The target was a potassium channel domain-containing protein from Triparma, possibly just one domain of it: MIPSVLKTILFFASCYYYLHNHLPSSPPHFNFTDDLFDPLYFSVTVSSTVGFGDLGPQTRLSKCVVMLQMCTTVFNVFNCIKGILSPQEEQGGGKGKKGKGKSQ

The starting design was a 65-residue minibinder: NPPAPGPSSMYNADHRLMRRATRKLVRRLLRAARKLAKEGSPSAQKKARQHRIYASILEIELALD

Folding the sequences together gives this model.
Amino acid sequence: MIPSVLKTILFFASCYYYLHNHLPSSPPHFNFTDDLFDPLYFSVTVSSTVGFGDLGPQTRLSKCVVMLQMCTTVFNVFNCIKGILSPQEEQGGGKGKKGKGKSQ
Amino acid sequence: NPPAPGPSSMYNADHRLMRRATRKLVRRLLRAARKLAKEGSPSAQKKARQHRIYASILEIELALD
């Protein structure tokens, strides 16, 4: 749950770092000034959906990678919610319900 | 009650894909760091260290799996 979100943040921060440093373009893929820290900061702002706008993708490729992070983050959240809404498969006992009590 | 076999199966496959992508990225970062270290300039050495830092972060992520 939280580890999955953290893994997403770290993976995409590393992707942004790699794009910034290895795929030079004009314009640059990102407007980072600190090559080490800004990719991590940017990844956190994307995963938290905050998006302060101080840093952002400047190229089609970087925008595509950001979109992937957004989709991955939504998927991670959906899986977390799904686990909460379906707490157990069968527990014996009792009254299983999925949503609105039925079973009767 | 559908167990989460579909979600569980997709979740496990997605988890494997992410681990594989992470290992690939680690390998690319370390390969690039070695190339940069061979260039020998001070800026290339700094970038090589930065690449190794990100690779180490990802290696820790993999170990926590």

Let's begin with the site, a largely helical surface running from target Lys7 through Leu10, Phe11, Ser14, Tyr17 and Tyr18 to His22, with Leu36 on a loop alongside. The binder laid two helices against it, the first mainly over Phe11 and Tyr18, the second over Leu10, Tyr17 and Leu36.

Every structure and outcome here was computed, not measured, so each effect on binding is a prediction from a modelled interface. Substitutions were always in the binder, and each trial was compared with the best design so far, which we'll call the working design.

## Trial 1: positions 28, 29 and 50

With Arg28His/Leu29Lys/Gln50Asn, predicted affinity fell sharply. On the first helix, Arg28 had rested against target Tyr18 and Leu29 against target Tyr17, while Gln50 hydrogen-bonded to Tyr17 from the second. The variant could not be placed reliably, but a charge beside those rings or asparagine's shorter reach may have hurt.

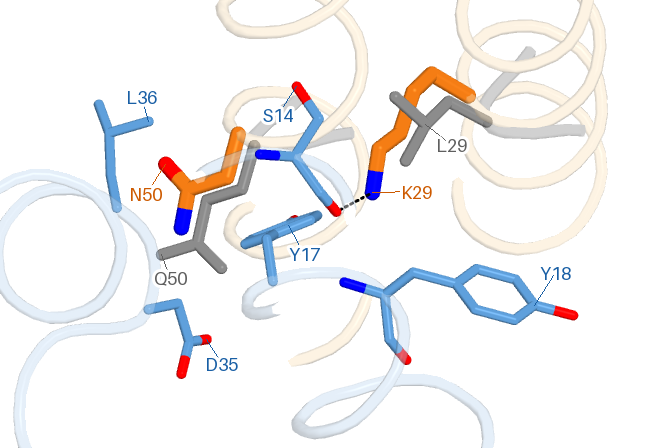
Gln50Asn and Leu29Lys near target Tyr17, Tyr18 and Leu36, with old side chains gray, new ones orange and target residues blue. Each close-up shows one of several predicted models, with close polar atoms joined by dashes; some don't hold up in repeat predictions, and the text doesn't count them.

## Trial 2: positions 3, 28 and 54

Pro3Val/Arg28Asp/Tyr54Asp scored far below the working design. Pro3, in the opening loop, had no lasting contact. Tyr54, on the second helix, had nestled among target Ala13, Ser14, Tyr17 and Leu36, hydrogen-bonding to the target backbone at Leu36 and Leu40. No dependable pose emerged, though aspartate would struggle to fill that space or to cover target Tyr18 from position 28.

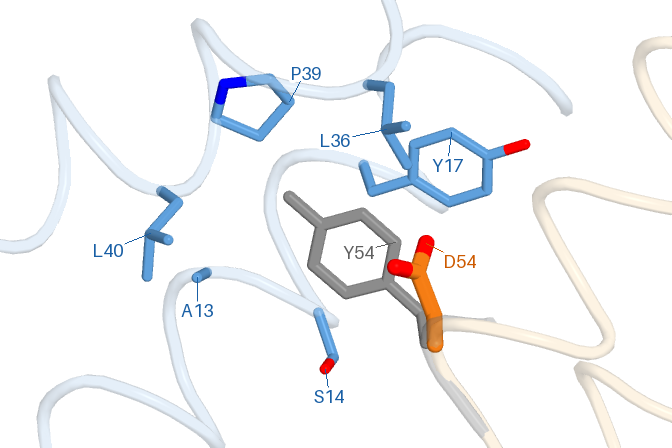
Tyr54Asp, overlaid on the earlier pose, with target Ala13, Ser14, Tyr17, Leu36 and Leu40.

## Trial 3: positions 32, 47 and 54

Ala32Gln/Lys47Glu/Tyr54Phe was predicted to be strongly deleterious. Ala32, on the first helix, had touched target His22, and Lys47, on the second, had grazed target Asp35. The new arrangement was uncertain. Glutamate might repel Asp35, and phenylalanine lacks the hydroxyl for Tyr54's hydrogen bonds.

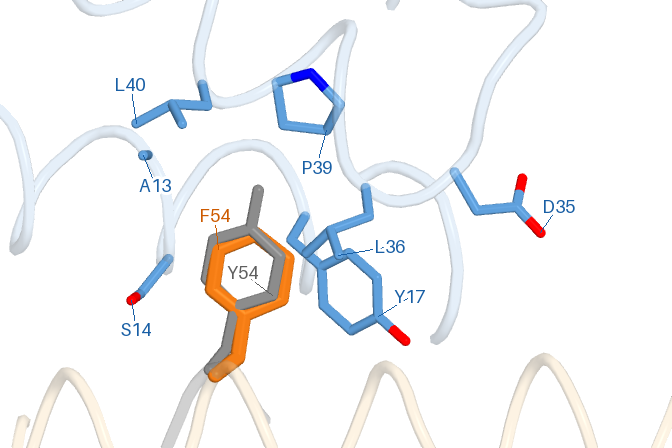
Tyr54Phe with target Tyr17, Leu36 and Leu40.

## Trial 4: positions 1, 32 and 54

For Asn1Ile/Ala32Arg/Tyr54His, predicted affinity dropped steeply, and the binder found no convincing position. Asn1 had only brushed the target. Arginine may have crowded target His22, while histidine was probably too short to reach the backbone that Tyr54 had bonded to.

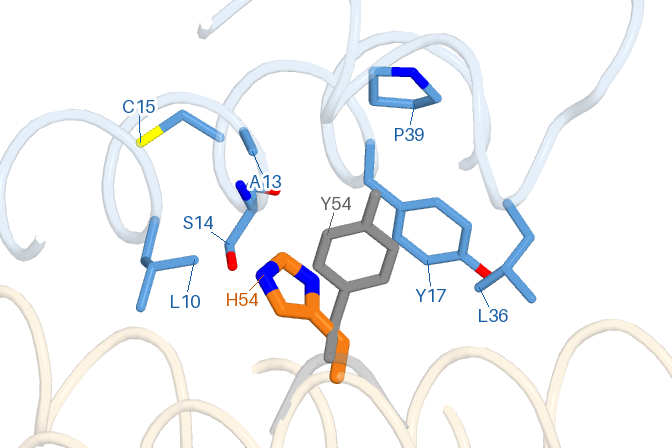
Tyr54His, overlaid on the earlier pose, with target Ala13, Ser14, Tyr17 and Leu36.

## Trial 5: positions 1, 11 and 54

Asn1Lys/Tyr11Arg/Tyr54Phe scored below the working design, again without a trustworthy pose. Asn1 and Tyr11 had been peripheral, the latter just skimming target Asn79 from the first helix. That made the missing hydroxyl at 54 the natural suspect, although it was not tested alone.

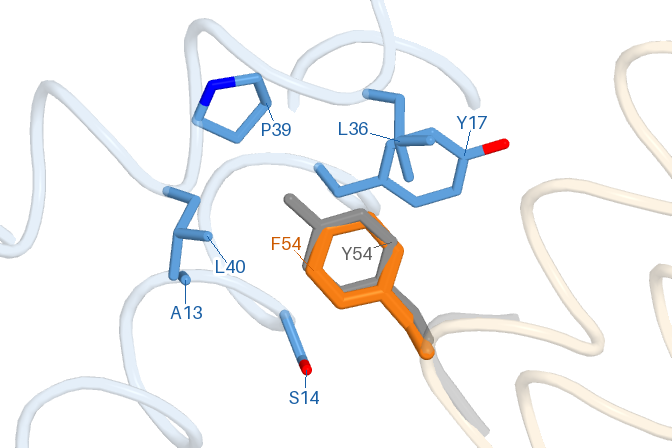
Tyr54Phe beside target Ala13, Ser14, Tyr17, Leu36 and Leu40.

## Trial 6: positions 47, 57 and 58

Lys47His/Ile57Val/Leu58Phe brought a large fall in predicted affinity. Along the second helix, Ile57 had met target Leu10 and Leu58 target Ser14. With the pose unresolved, we can only infer that valine left a gap, phenylalanine needed too much room, or the lysine was missed.

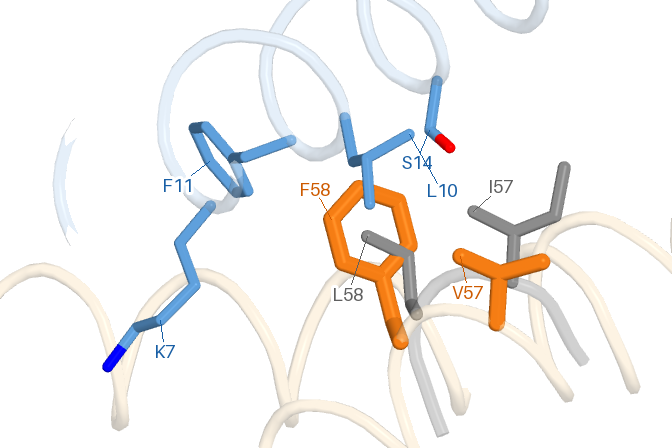
Leu58Phe and Ile57Val with target Leu10, Phe11 and Ser14.

## Trial 7: positions 25, 28 and 47

Leu25Lys/Arg28Ala/Lys47Leu was predicted to be highly deleterious, and its placement was doubtful. Notice where Leu25 had sat: on the first helix, surrounded by target Phe11, Ser14, Cys15 and Tyr18. Burying a charge in such nonpolar company is usually costly, and alanine at 28 would offer Tyr18 little surface.

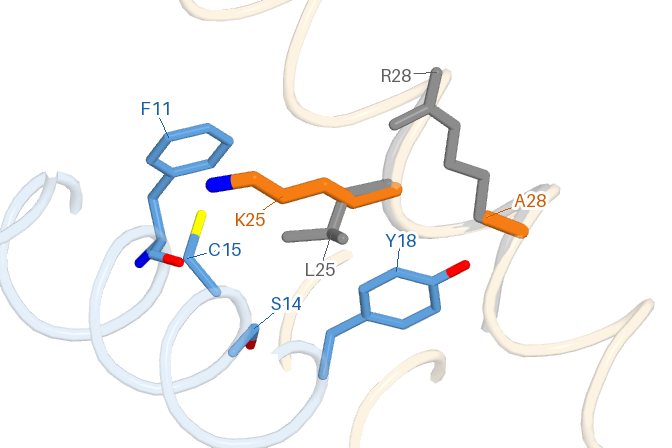
Leu25Lys and Arg28Ala, overlaid on the earlier pose, with target Phe11, Cys15 and Tyr18.

## Trial 8: positions 25, 29 and 61

Leu25Val/Leu29Ala/Glu61His scored well below the working design. Both leucines gave way to smaller residues, plausibly loosening the fit against target Phe11, Tyr17 and Tyr18. Glu61, late in the second helix, had lain against target Lys7. No reliable complex showed which change mattered.

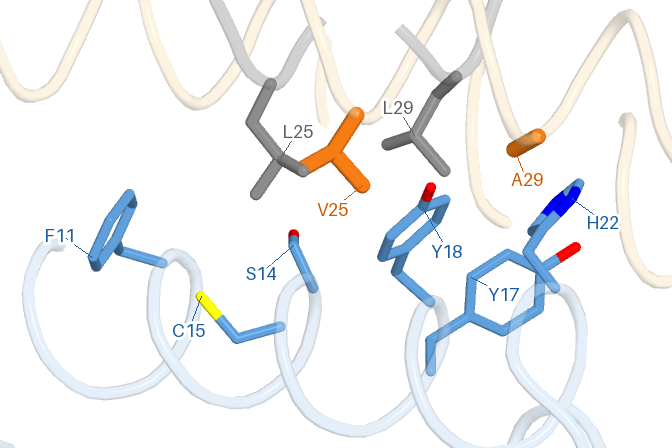
Leu25Val and Leu29Ala with target Phe11, Tyr17 and Tyr18.

## Trial 9: positions 32, 47 and 53

Predicted affinity fell a long way with Ala32Tyr/Lys47Val/Ile53Met. Ile53, on the second helix, had leaned on target Leu36. The modelled binding mode was unreliable, but we again had a bulky residue facing target His22 and no positive charge at 47 near target Asp35.

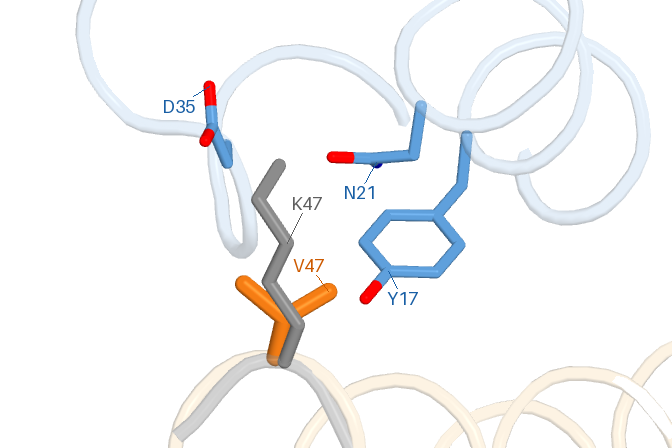
Lys47Val, overlaid on the earlier pose, with target Tyr17, Asn21 and Asp35.

## Trial 10: positions 7, 28 and 61

Pro7Asp/Arg28Leu/Glu61Leu was predicted to be neutral, and the working design stayed as it was. Leu28 covered target Tyr18 as arginine had, and Leu61 kept target Lys7 while reaching Leu10. Asp7 gave up proline's faint touch on target Lys82. Apparently neither 28 nor 61 strictly needed its charge.

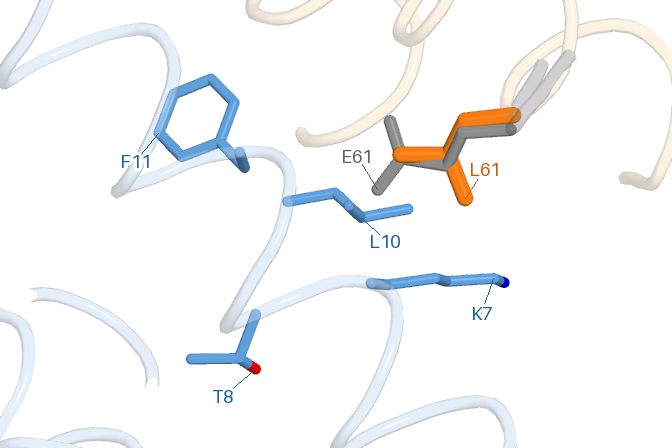
Glu61Leu with target Lys7 and Leu10.

## Trial 11: positions 21, 32 and 47

Ala21Gly/Ala32Glu/Lys47Gly scored far below the working design and yielded no credible pose. Ala21 had set its methyl group against target Phe11. Glycine removes that group and tends to destabilize helices, and here each helix received one. Position 32, facing target His22, had also grown again.

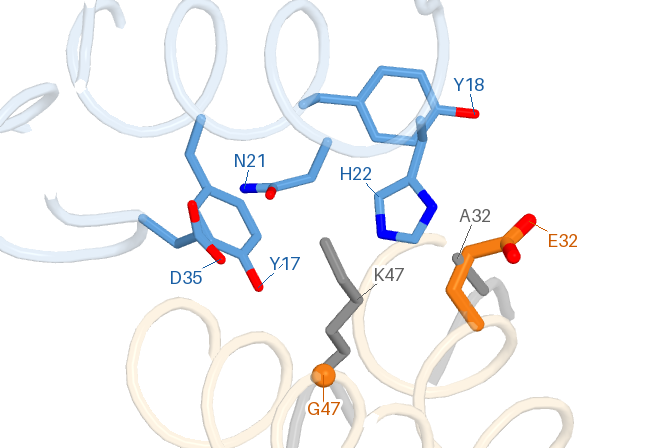
Lys47Gly and Ala32Glu with target Asn21, His22 and Asp35.

## Trial 12: positions 29, 38 and 61

With Leu29His/Lys38Ala/Glu61Gln, predicted affinity rose sharply, and this became the working design. Where Leu29 had touched target Tyr17, His29 lay against target Tyr18 and hydrogen-bonded to both the side chain and backbone of target Ser14. Binder His51 also gained contact with Tyr18, while losing its hydrogen bonds to Tyr17.

Gln61 stayed against target Lys7, and position 38 made no lasting contact either way. Histidine, a ring that can also hydrogen-bond, seems the likeliest contributor, but it was not isolated.

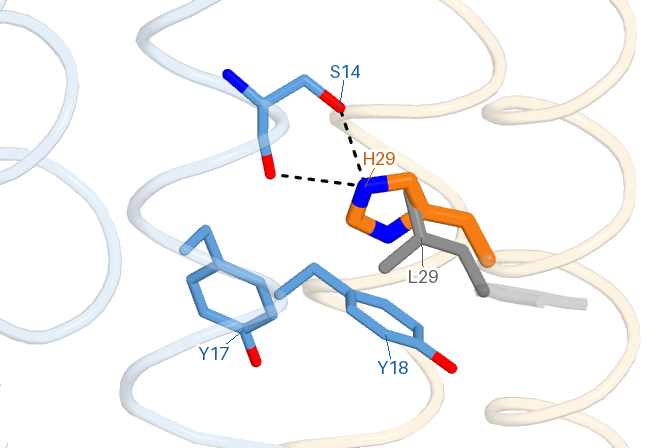
Leu29His with target Ser14, Tyr17 and Tyr18.

## Trial 13: positions 28 and 29

Arg28Ser/His29Asn was predicted to be strongly deleterious. Asn29 still hydrogen-bonded to target Ser14, but lost both the bond to its backbone and the contact with target Tyr18. Ser28 still touched Tyr18, with a much smaller side chain. Together they suggested that this ring needed substantial cover.

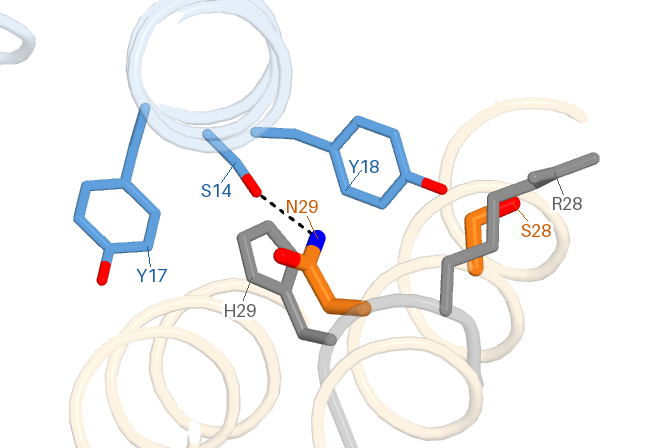
His29Asn and Arg28Ser with target Ser14 and Tyr18.

## Trial 14: positions 47, 50 and 61

Lys47Tyr/Gln50Ile/Gln61Asp sent predicted affinity far down, leaving the pose uncertain. Gln50's side chain and Lys47's backbone had both hydrogen-bonded to target Tyr17, and isoleucine has no polar group to take over from glutamine. Aspartate also shortened the side chain facing target Lys7.

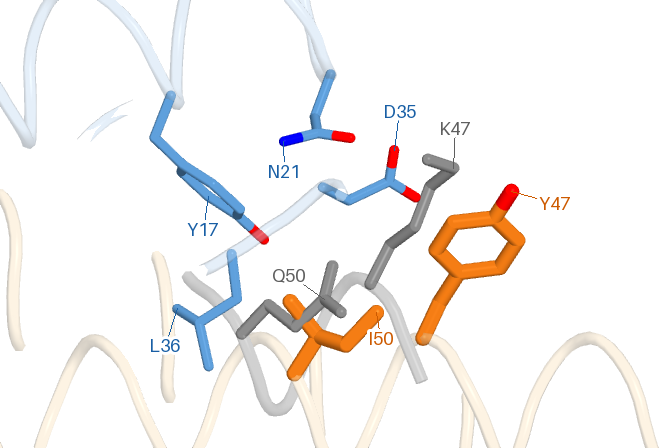
Gln50Ile and Lys47Tyr with target Tyr17, Asp35 and Leu36.

## Trial 15: positions 50 and 51

Gln50Glu/His51Tyr scored above the working design and replaced it. Glu50, with glutamine's reach, preserved the hydrogen bond to target Tyr17 and the contact with target Leu36. Tyr51 lay against target Tyr17 and Tyr18, as histidine had, and hydrogen-bonded to the backbone of target His22, which may explain the gain.

There were losses too. Binder His29 traded its bond to Ser14's side chain for simple contact, Ala32 left His22, and Lys47 lost its backbone bond to Tyr17.

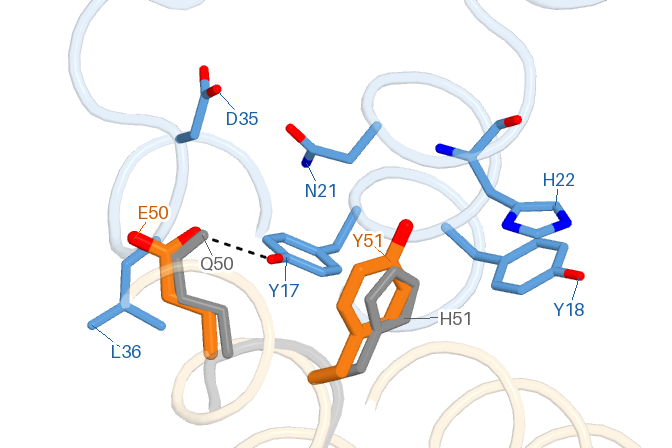
His51Tyr and Gln50Glu with target Tyr17, Tyr18, His22 and Leu36.

## Trial 16: positions 14, 25 and 28

Asp14His/Leu25Ile/Arg28Leu was predicted to be beneficial, and all three were carried forward. On the first helix, His14 reached target Phe75, where aspartate had made no stable contact. Ile25 kept target Phe11 and Cys15 and exchanged Ser14 for Tyr18, which Leu28 also covered. Binder Leu58 picked up target Leu10. Better nonpolar contact plausibly helped, though the credit cannot be divided.

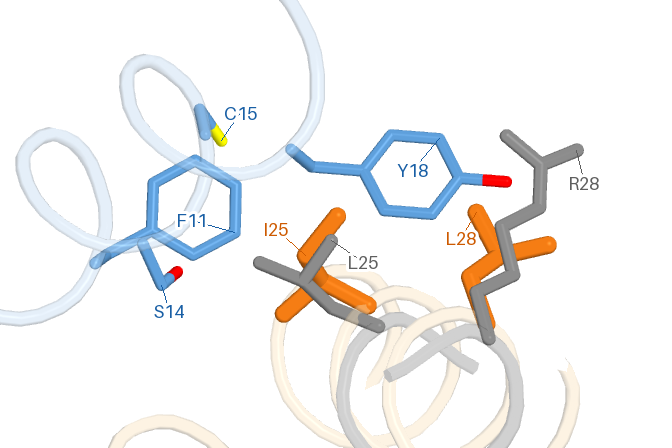
Leu25Ile and Arg28Leu with target Phe11, Cys15 and Tyr18.

## Trial 17: positions 25 and 54

Under Ile25Ala/Tyr54Phe, predicted affinity fell. Ala25 scarcely reached target Phe11 and lost Cys15 and Tyr18. Phe54 occupied tyrosine's pocket, but without the hydrogen bonds to the target backbone. Binder Tyr51, Leu58 and Gln61 also lost contact with target His22, Leu10 and Ile2, respectively. Either substitution could have loosened the interface.

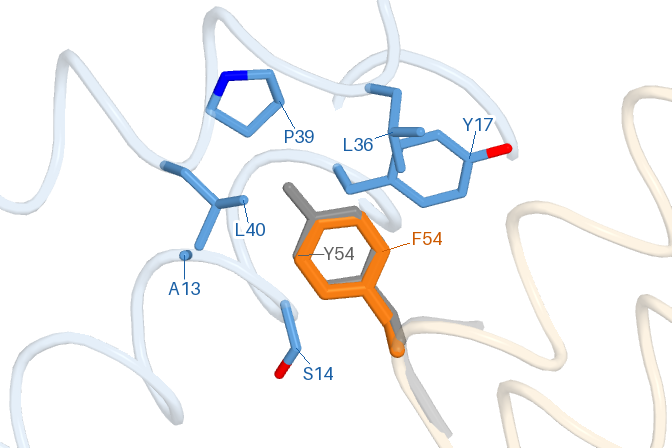
Tyr54Phe among target Ala13, Ser14, Tyr17, Leu36 and Leu40.

## What the predictions favored

The best design came from trial 16 and scored far above the start, with a confidently modelled interface. It carried Asp14His/Leu25Ile/Arg28Leu/Leu29His/Lys38Ala/Gln50Glu/His51Tyr/Glu61Gln.

Its sequence was: NPPAPGPSSMYNAHHRLMRRATRKIVRLHLRAARKLAAEGSPSAQKKAREYRIYASILEIQLALD

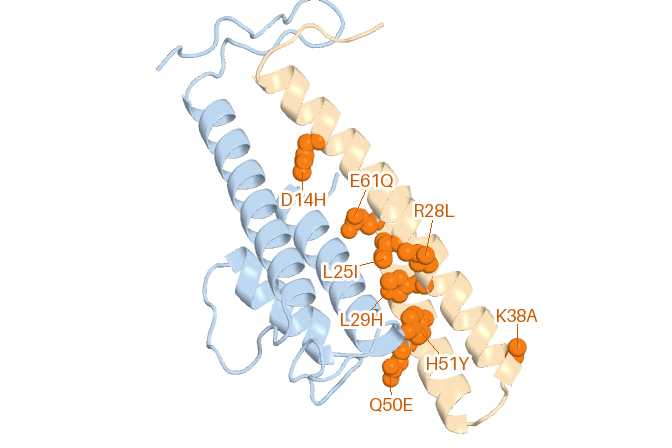
The final complex, with the target pale blue, the binder pale orange and side chains that differ from the start as orange spheres.

So what did this target want? Substitutions always came in groups, so these are inferences. On the binder's first helix, the predictions favored leucine or isoleucine at 25 against target Phe11 and Cys15, a sizeable aliphatic surface at 28 over target Tyr18, and histidine at 29 bridging Tyr18 and the backbone of target Ser14. Histidine at 14 extended the interface to target Phe75.

On the second helix, they favored glutamate or glutamine at 50 for target Tyr17, and tyrosines at 51 and 54, each pairing ring contact with hydrogen bonding to the target backbone. Ile53, Ile57 and Leu58 supplied nonpolar cover for target Leu36 and Leu10. At the edges, Lys47 ended up bonding to target Asn21 and forming a salt bridge with target Asp35, while Asp65 formed one with target Lys7. Position 61 tolerated glutamate, glutamine or leucine.

The changes to avoid, going by the company they kept in lower-scoring designs, were small or charged residues at 25, short side chains at 28, anything larger than alanine at 32, glycine in the helices, and any replacement of Lys47 or Tyr54.